User: The target is a type II toxin-antitoxin system RelE/ParE family toxin from Rhodobacterales.

Target sequence: MRVFVGKAFRKWAGSEAISDEDLCAAAKEAFDGNVEADLGGYLFKKRIARTGGGKSGGFRTIIGFRKKKSDRIFFLYGFPKSSRSNITRREKDALSVNAKALIEADDSQIDALKAKGTIAELECKA

Starting minibinder: DDEEDLALIIILVFLIMIAFVLGIKISSKIRKEAKKYFKKYKKKLKEQFGEDDEELDEVLEDLDED

Folding the sequences together gives this model.
């Protein structure tokens, strides 16, 4: 299992004090089939619990992966549960195009994206 | 509304970044939609991606071309 974050997602996660360890744990749960919703188009909704968040709950993330095709999991977008309940159809469609491109990319293309800083790979304990 | 429009343009800019690195074509529908919003949200995009982000600057310059 390899875990990646989009550039804007990583900046957002940092501003919300979501650690790489939190993301790695959520990715493992998702890869094992534990997600909040299957949105289609290789997209899943995955919740990350908010420490001290109480009633508002945690954060919602949109992840892209397809276990049958790849061992890669991409964190594409995230928001606090308190700000939005769901993404729009237009957002979902755009994210699905992102997910498909990343999942279908070969290793050299992934390396190019990492080298450019478009995505970053997390160091998760296997 | 403005929150949904900002979210959409962030996602579209990210898609265009991927396309630039991978050398793949972006559909005219995606480019048209990104062009609709990028000027209004340019400052907020720089906040979300970083003020010194060269990838973002490349995308914004491409969207500003006719």
């Amino acid at each position: 299992m390899r875990v990646f974050v989009g550039k804007a997602f990583r900046k957002w996660a940092g501003s919300e004090a979501i650690s790489d360890e939190d993301l790695c744990a959520a990715a493992k749960e998702a890869f094992d089939g534990n997600v909040e919703a299957d949105l289609g188009g290789y997209l899943f909704k995955k919740r990350i619990a908010r420490t001290g968040g109480g009633k508002s709950g945690g954060f919602r993330t949109i992840i892209g992966f397809r276990k049958k095709k790849s061992d890669r999991i991409f964190f594409l977008y995230g928001f606090p549960k308190s700000s939005r309940s769901n993404i729009t159809r237009r957002e979902k469609d755009a994210l699905s195009v992102n997910a498909k491109a990343l999942i279908e990319a070969d290793d050299s293309q992934i390396d190019a994206l990492k080298a450019k800083g478009t995505i970053a790979e997390l160091e998760c304990k296997a | 509304d403005d929150e949904e429009d900002l979210a959409l343009i962030i996602i579209l800019v990210f898609l265009i970044m991927i396309a630039f690195v991978l050398g793949i074509k972006i559909s005219s529908k995606i480019r048209k939609e990104a062009k609709k919003y990028f000027k209004k949200y340019k400052k907020k995009l720089k906040e979300q991606f970083g003020e010194d982000d060269e990838e973002l600057d490349e995308v914004l310059e491409d969207l500003d071309e006719d």

Model: All structures and binding changes discussed here are computed predictions, with no measurement to confirm them.

User: The first variant introduces E33K and Q48I in binder helix 2. E33 forms a salt bridge with target R90, while Q48 grazes target A8 and K11. What happens to binding?

Model: Predicted binding decreases, so the starting design stays. K33 puts a positive charge beside target R90, which also loses its hydrogen bond with binder Y37. I48 only brushes target K11. Charge repulsion is a plausible cause, though the two mutations cannot be judged separately.

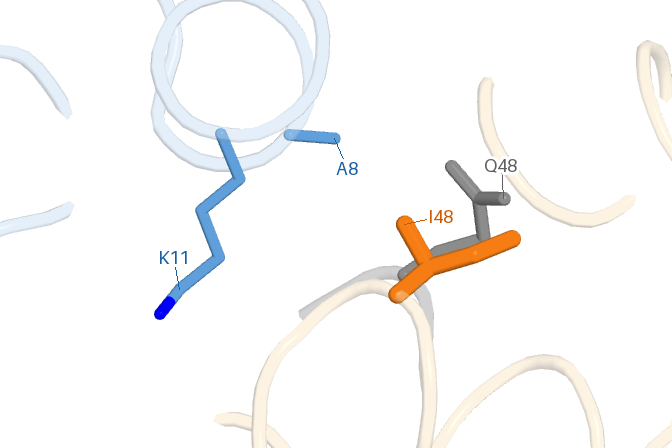
Q48I is shown near target A8 and K11, with the old side chain gray, the new one orange and target residues blue. Throughout, dashed lines are the polar contacts of just the one model drawn; the text follows the consensus of the predictions, so the two can differ.

User: Binder I11, in helix 1, lies against target Y77, E91, A94 and L95, with a backbone hydrogen bond to N98. Is binding gained or reduced with I11F?

Model: Neither; it is predicted to be about the same, and I11 stays. Phenylalanine keeps those contacts, suggesting that this patch accepts a larger hydrophobic group without rewarding it.

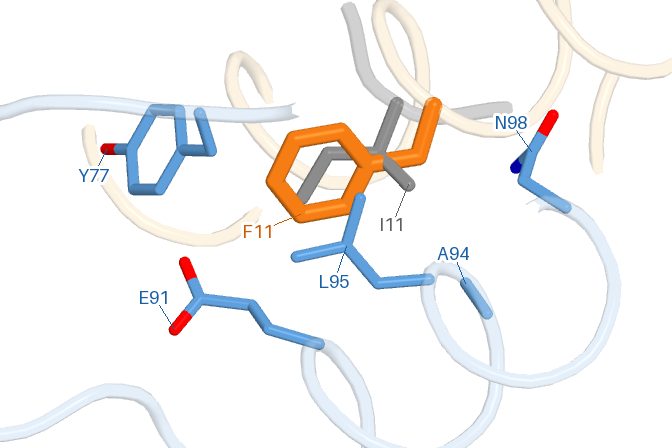
I11F is shown among target Y77, E91, A94, L95 and N98.

User: Binder M17, in helix 1, makes only glancing contact with target T118. Could you check whether M17V gives the target a stronger partner than the best design so far?

Model: No, a far weaker one in the prediction, so M17 stays. Valine sits more firmly against target T118, but binder I18 loses target L113, and binder F49 and D53 no longer nestle against target K7. A beta-branched residue may suit this helix poorly and shift the fit.

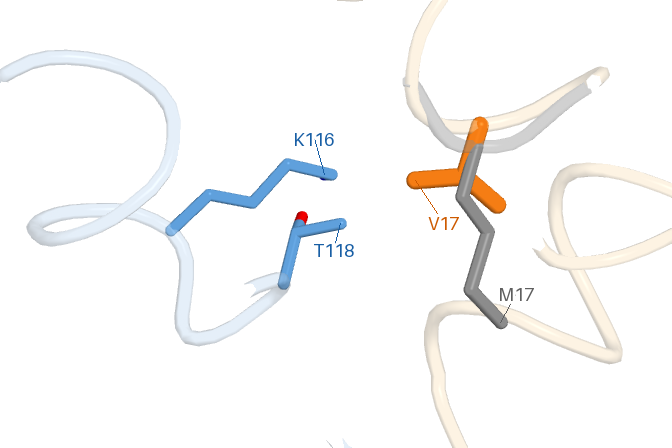
M17V is shown beside target K116 and T118.

User: Binder E55, in helix 3, forms a salt bridge with target K7, rests against K116 and T118, and hydrogen-bonds to T118. What does E55Q do to affinity?

Model: Nothing meaningful; modelled affinity holds steady, and E55 is retained. Glutamine hydrogen-bonds to target K7 and T118 and keeps the same packing. Reach and hydrogen bonding may matter more here than charge.

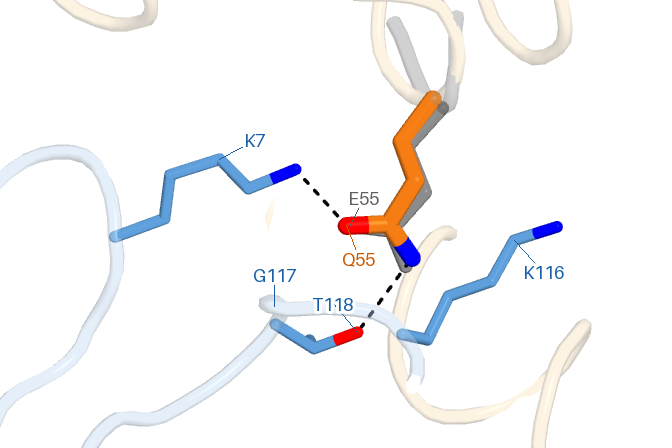
E55Q is shown with target K7, K116, G117 and T118.

User: Binder A7, in helix 1, sits against target Y77. Is the effect of A7W on affinity enhancing, neutral or detrimental?

Model: Detrimental, by prediction, so it is dropped. Tryptophan reaches target F79 and R84 as well as Y77, but binder F14 loses target I119, and binder Y37 loses its hydrogen bond to target R90. The bulky ring may win local contacts by nudging the rest of the binder out of place.

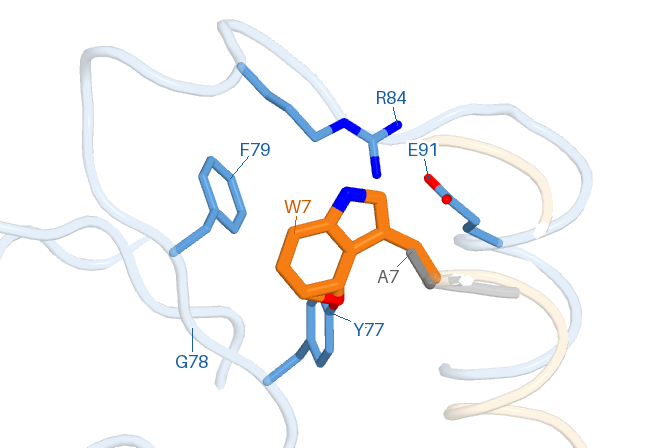
A7W is shown near target Y77, F79, R84 and E91.

User: Binder F14, midway along helix 1, touches target G6, N98, T118 and I119. Suppose F14K were introduced. What would happen to binding?

Model: It would be expected to weaken, so F14 stays. Lysine hydrogen-bonds to the backbone of target L76 but gives up all the ring's packing. A flexible, charged chain probably fills this site poorly and pays a price for shedding water.

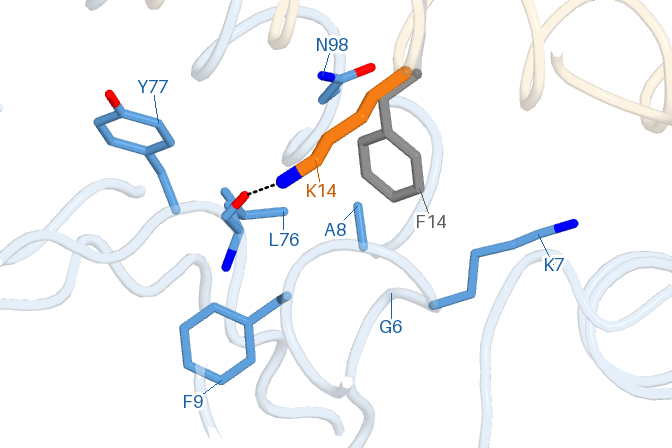
F14K is shown with nearby target residues including G6, L76, Y77 and N98.

User: Next is Q48A, at the binder's helix 2 position that grazes target A8 and K11. What happens to binding?

Model: Predicted binding increases, making this the best design so far. Alanine touches the same residues just as lightly, so the contacts do not explain the gain. It may steady the helix, or remove a flexible polar group that contributes little.

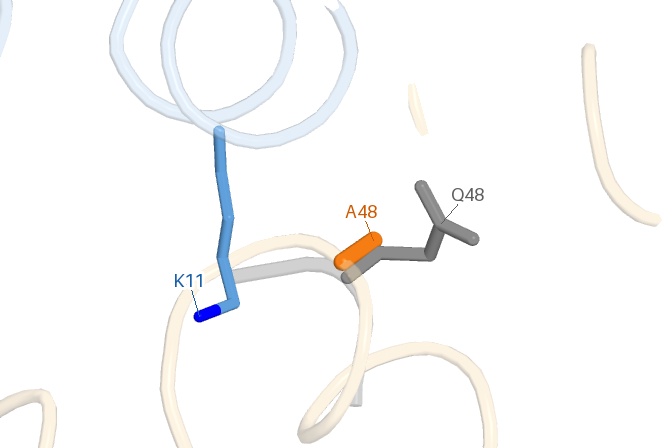
Q48A is shown beside target K11.

User: Binder A48 now skims target A8 and K11, while binder loop residue D53 lies against target K7 in a salt bridge. Is binding gained or reduced with A48V plus D53F?

Model: Greatly reduced, according to the prediction, and neither is kept. V48 just reaches target K11, and F53 finds no lasting contact. Binder D52 takes up a salt bridge with target K7, but binder E3 and E4 lose their packing at the far end of the interface. Removing the aspartate or putting branched valine in the helix could each be responsible.

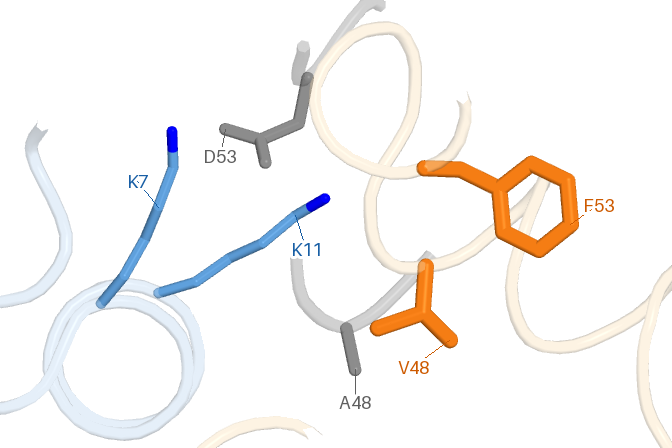
A48V and D53F are shown with target K7 and K11.

User: Back to binder F14, which contacts target G6, N98, T118 and I119. Does F14H give the target a stronger partner than the best design so far?

Model: No, a roughly equivalent one as modelled, so F14 remains. Histidine still meets target G6 and hydrogen-bonds to the backbone of target T118, although binder I11 and L15 lose their backbone hydrogen bonds to target N98. A flat ring with a new polar contact may offset the losses.

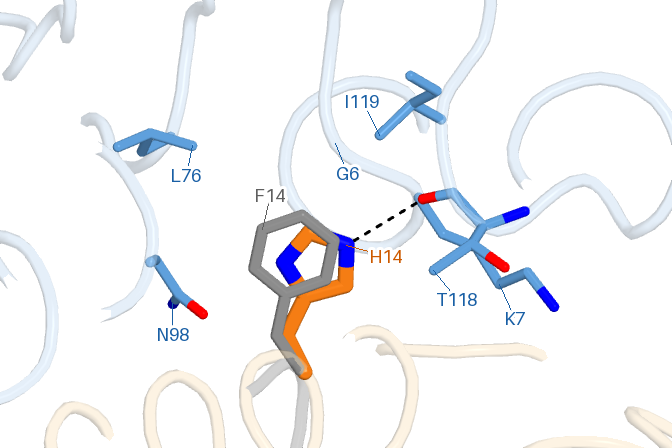
F14H is shown with nearby target residues including G6, N98, T118 and I119.

User: Binder I24 sits in a loop and has no persistent contact with the target. What does I24L do to affinity?

Model: Nothing meaningful is predicted, and I24 stays. Leucine does not engage the target either, as seems reasonable for a conservative swap away from the interface.

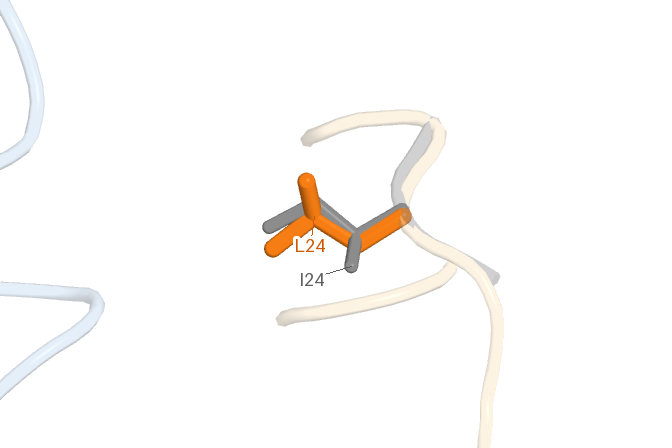
I24L is shown with no target residue close enough to draw.

User: Binder F14 touches target G6, N98, T118 and I119. Binder E55 pairs with target K7, leans on K116 and hydrogen-bonds to the side chain and backbone of T118. How would you classify F14L with E55D: enhancing, neutral or detrimental?

Model: Detrimental to computed affinity, so both are discarded. L14 retains only target N98. D55 forms salt bridges with target K7 and K116 but no longer reaches T118. The added charge pairing apparently cannot make up for the lost ring packing and hydrogen bonds, though each mutation's share is unknown.

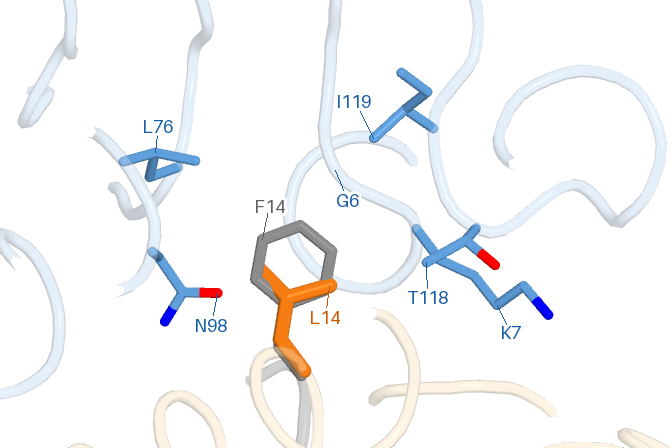
F14L is shown with nearby target residues including G6, N98, T118 and I119.

User: Binder E33 pairs with target R90, and binder E55 engages target K7, K116 and T118. Suppose E33W and E55W were introduced together. What would happen?

Model: Binding would be expected to weaken sharply, so both glutamates stay. W33 has no stable target contact, and W55 merely rests against target K7. The likely trouble is that large, uncharged rings cannot replace the salt bridges and hydrogen bonds at these basic patches.

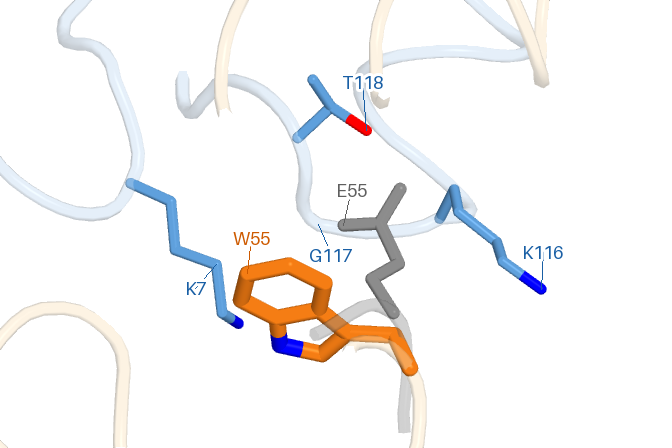
E55W is shown with target K7, K116, G117 and T118.

User: Now take A7G with F49Y. Binder A7 touches target Y77 and E91, while binder F49, in helix 2, lies against target K7 and A8. What happens to binding?

Model: Predicted binding increases, and both join Q48A in the best design so far. G7 only skims target Y77, R84 and E91, and Y49 keeps the old ring's partners. Binder L8 gains a backbone hydrogen bond to target E91, while binder I11 gains target Y77 and loses its backbone bond to target N98. Glycine may let helix 1 settle closer, and tyrosine may suit a partly exposed edge, but neither can be credited alone.

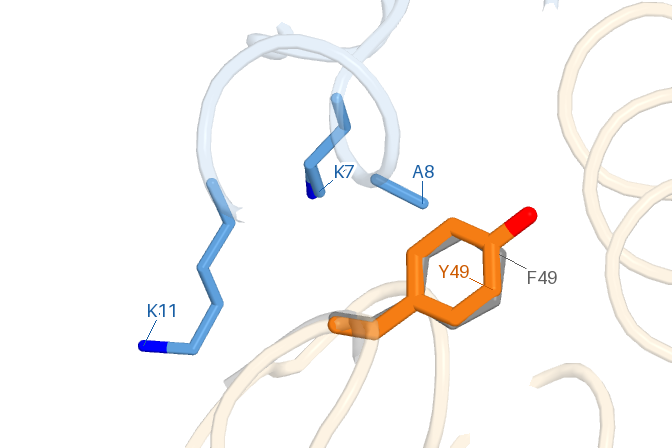
F49Y is shown beside target K7, A8 and K11.

User: Binder L15, in helix 1, contacts target V97 and N98, with a backbone hydrogen bond to the latter. Binder E47, in helix 2, brushes target K11. Is binding gained or reduced with L15I and E47D?

Model: Neither; modelled binding is essentially unchanged, and the pair is not carried forward. I15 lies against target A94 and V97 and keeps the backbone bond, while D47 still brushes target K11. Both swaps preserve the side chain's character, which probably explains the tolerance.

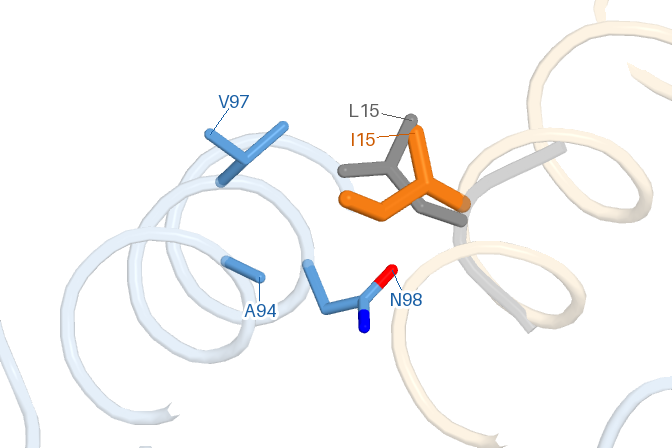
L15I is shown with target A94, V97 and N98.

User: In binder helix 1, E4 rests on target T88, and V21 fits against target A112, L113 and K116. Could you check whether E4L with V21L makes a stronger partner?

Model: No, a weaker one is predicted, so neither is adopted. L4 still meets target T88, but L21 loses target A112, and binder E55 loses its bond to the backbone of target T118. Leucine may be too long at binder position 21, or position 4 may prefer a polar residue.

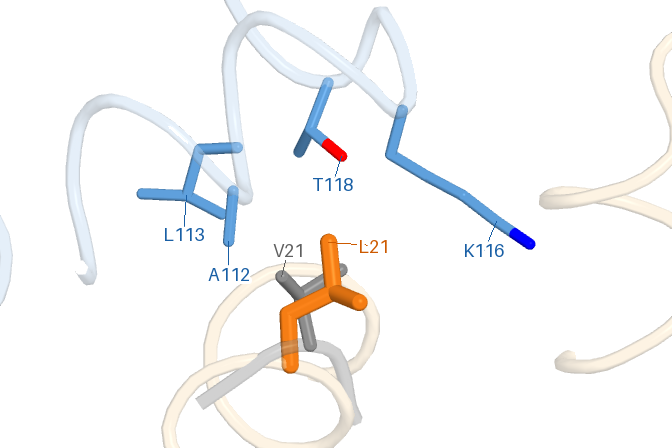
V21L is shown among target A112, L113, K116 and T118.

User: Binder A48 lightly touches target A8 and K11, and its neighbour Y49 lies against target K7 and A8. What do A48Y and Y49I together do to affinity?

Model: They lower predicted affinity substantially and are dropped. Y48 presses on target A8 and I49 keeps target K7 and A8, while binder E55 loses its bond to the backbone of target T118. These modest changes hardly explain so large a fall. Moving the ring one position along the helix may spoil the fit.

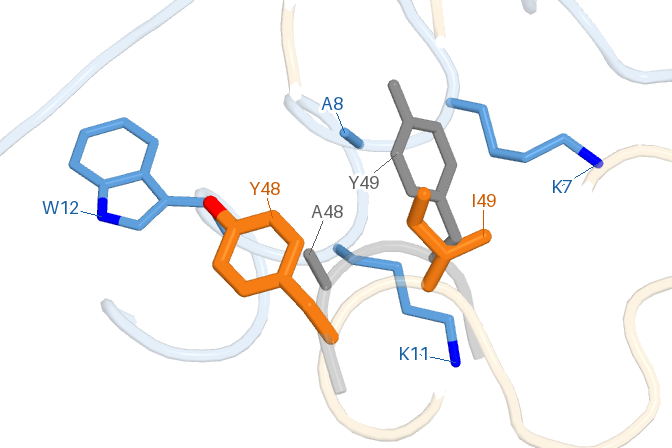
A48Y and Y49I are shown with target K7, A8, K11 and W12.

User: Binder E47 has just a marginal contact with target K11. Is E47P enhancing, neutral or detrimental?

Model: Strongly detrimental to computed affinity, so E47 stays. Proline keeps the marginal contact, and binder E55 loses its bond to the backbone of target T118. Proline lacks the amide hydrogen that a helix relies on, so it probably distorts helix 2 and the segment that follows.

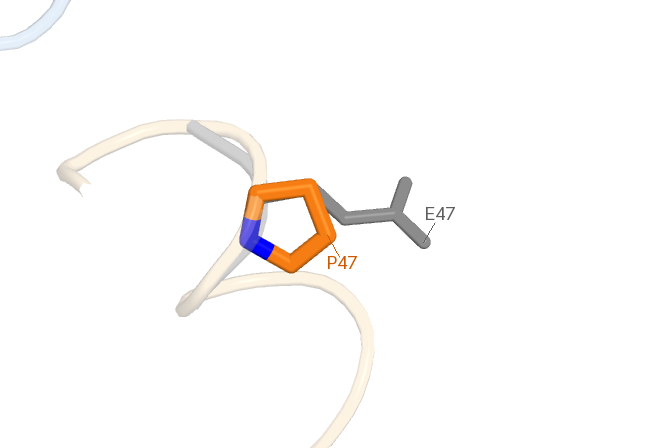
E47P is shown with no target residue near enough to draw.

User: Binder E3, in helix 1, hydrogen-bonds to target S83 and lies along R84, while binder E33 pairs with target R90. Suppose E3Y and E33Y were introduced. What would happen to binding?

Model: It would be expected to weaken, and neither is kept. Y3 only grazes target R84, and Y33 scarcely reaches target R90, which also loses its hydrogen bond with binder Y37. Acidic side chains seem to suit these arginines better, though either mutation could dominate the loss.

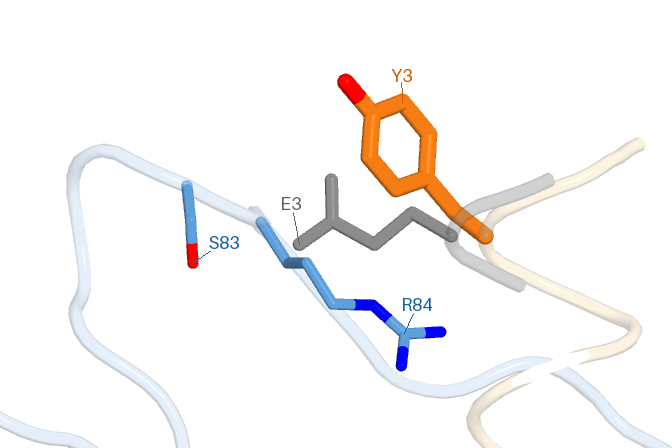
E3Y is shown beside target S83 and R84.

User: Binder G7 sits just within reach of target Y77, R84 and E91. If G7E goes in, what happens to binding?

Model: Predicted binding decreases, so G7 stays. Glutamate rests against target Y77 and hydrogen-bonds to it, but binder E3 loses target S83 and R84, and binder L8 loses its backbone bond to target E91. As with tryptophan here, a larger side chain seems to gain local contact at the expense of others. Repulsion from target E91 may contribute.

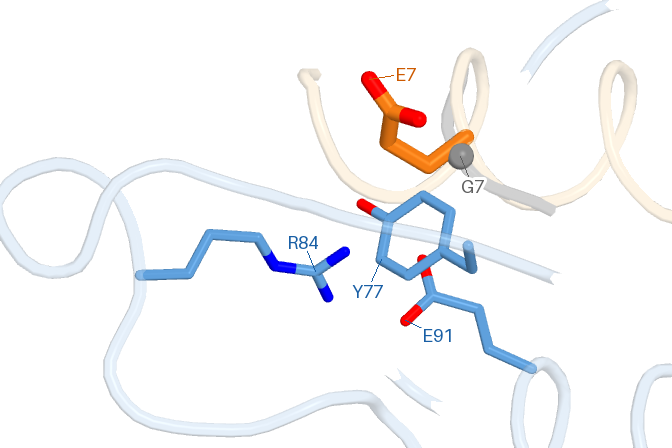
G7E is shown with target Y77, R84 and E91.

User: Which design comes out best overall?

Model: The one carrying A7G, Q48A and F49Y. It is predicted to bind better than the starting design, and its interface is modelled with confidence.

Final sequence: DDEEDLGLIIILVFLIMIAFVLGIKISSKIRKEAKKYFKKYKKKLKEAYGEDDEELDEVLEDLDED

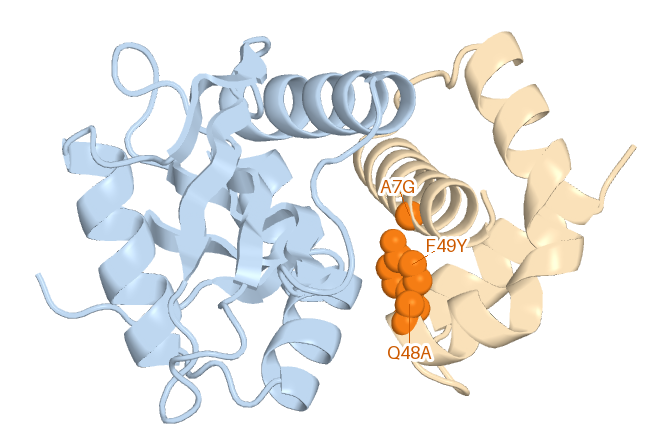
The whole final complex is shown with the target pale blue, the binder pale orange and the changes A7G, Q48A and F49Y as orange spheres.

User: What does this target want from a binder?

Model: The predictions favor a hydrophobic face on binder helix 1, made of L8, I11, F14, L15, I18, V21 and L22, running from target R90 and E91 past N98 to L113 and K116. Binder position 14 does best with a flat ring, either phenylalanine or histidine, while 11 tolerates phenylalanine and 15 isoleucine. Methionine is strongly favored over valine at 17, despite its light contact.

Around that face, they favor acidic or polar partners for the target's basic residues: binder E3 by target R84, binder E33 and Y37 at target R90, and binder D53 and E55 at target K7. Binder position 55 appears to need enough reach to hydrogen-bond to target T118, which glutamine also offers. Small residues are favored at binder positions 7 and 48, with an aromatic ring at 49, although the evidence for 3, 33, 49 and 53 comes only from paired mutations.

The predictions argue against bulk at binder position 7, lysine at 14, a positive charge facing target R90, aromatic replacements for the acidic residues around the edge, and proline at binder position 47. Extra contacts at one position tend not to help when they come at the cost of the fit elsewhere.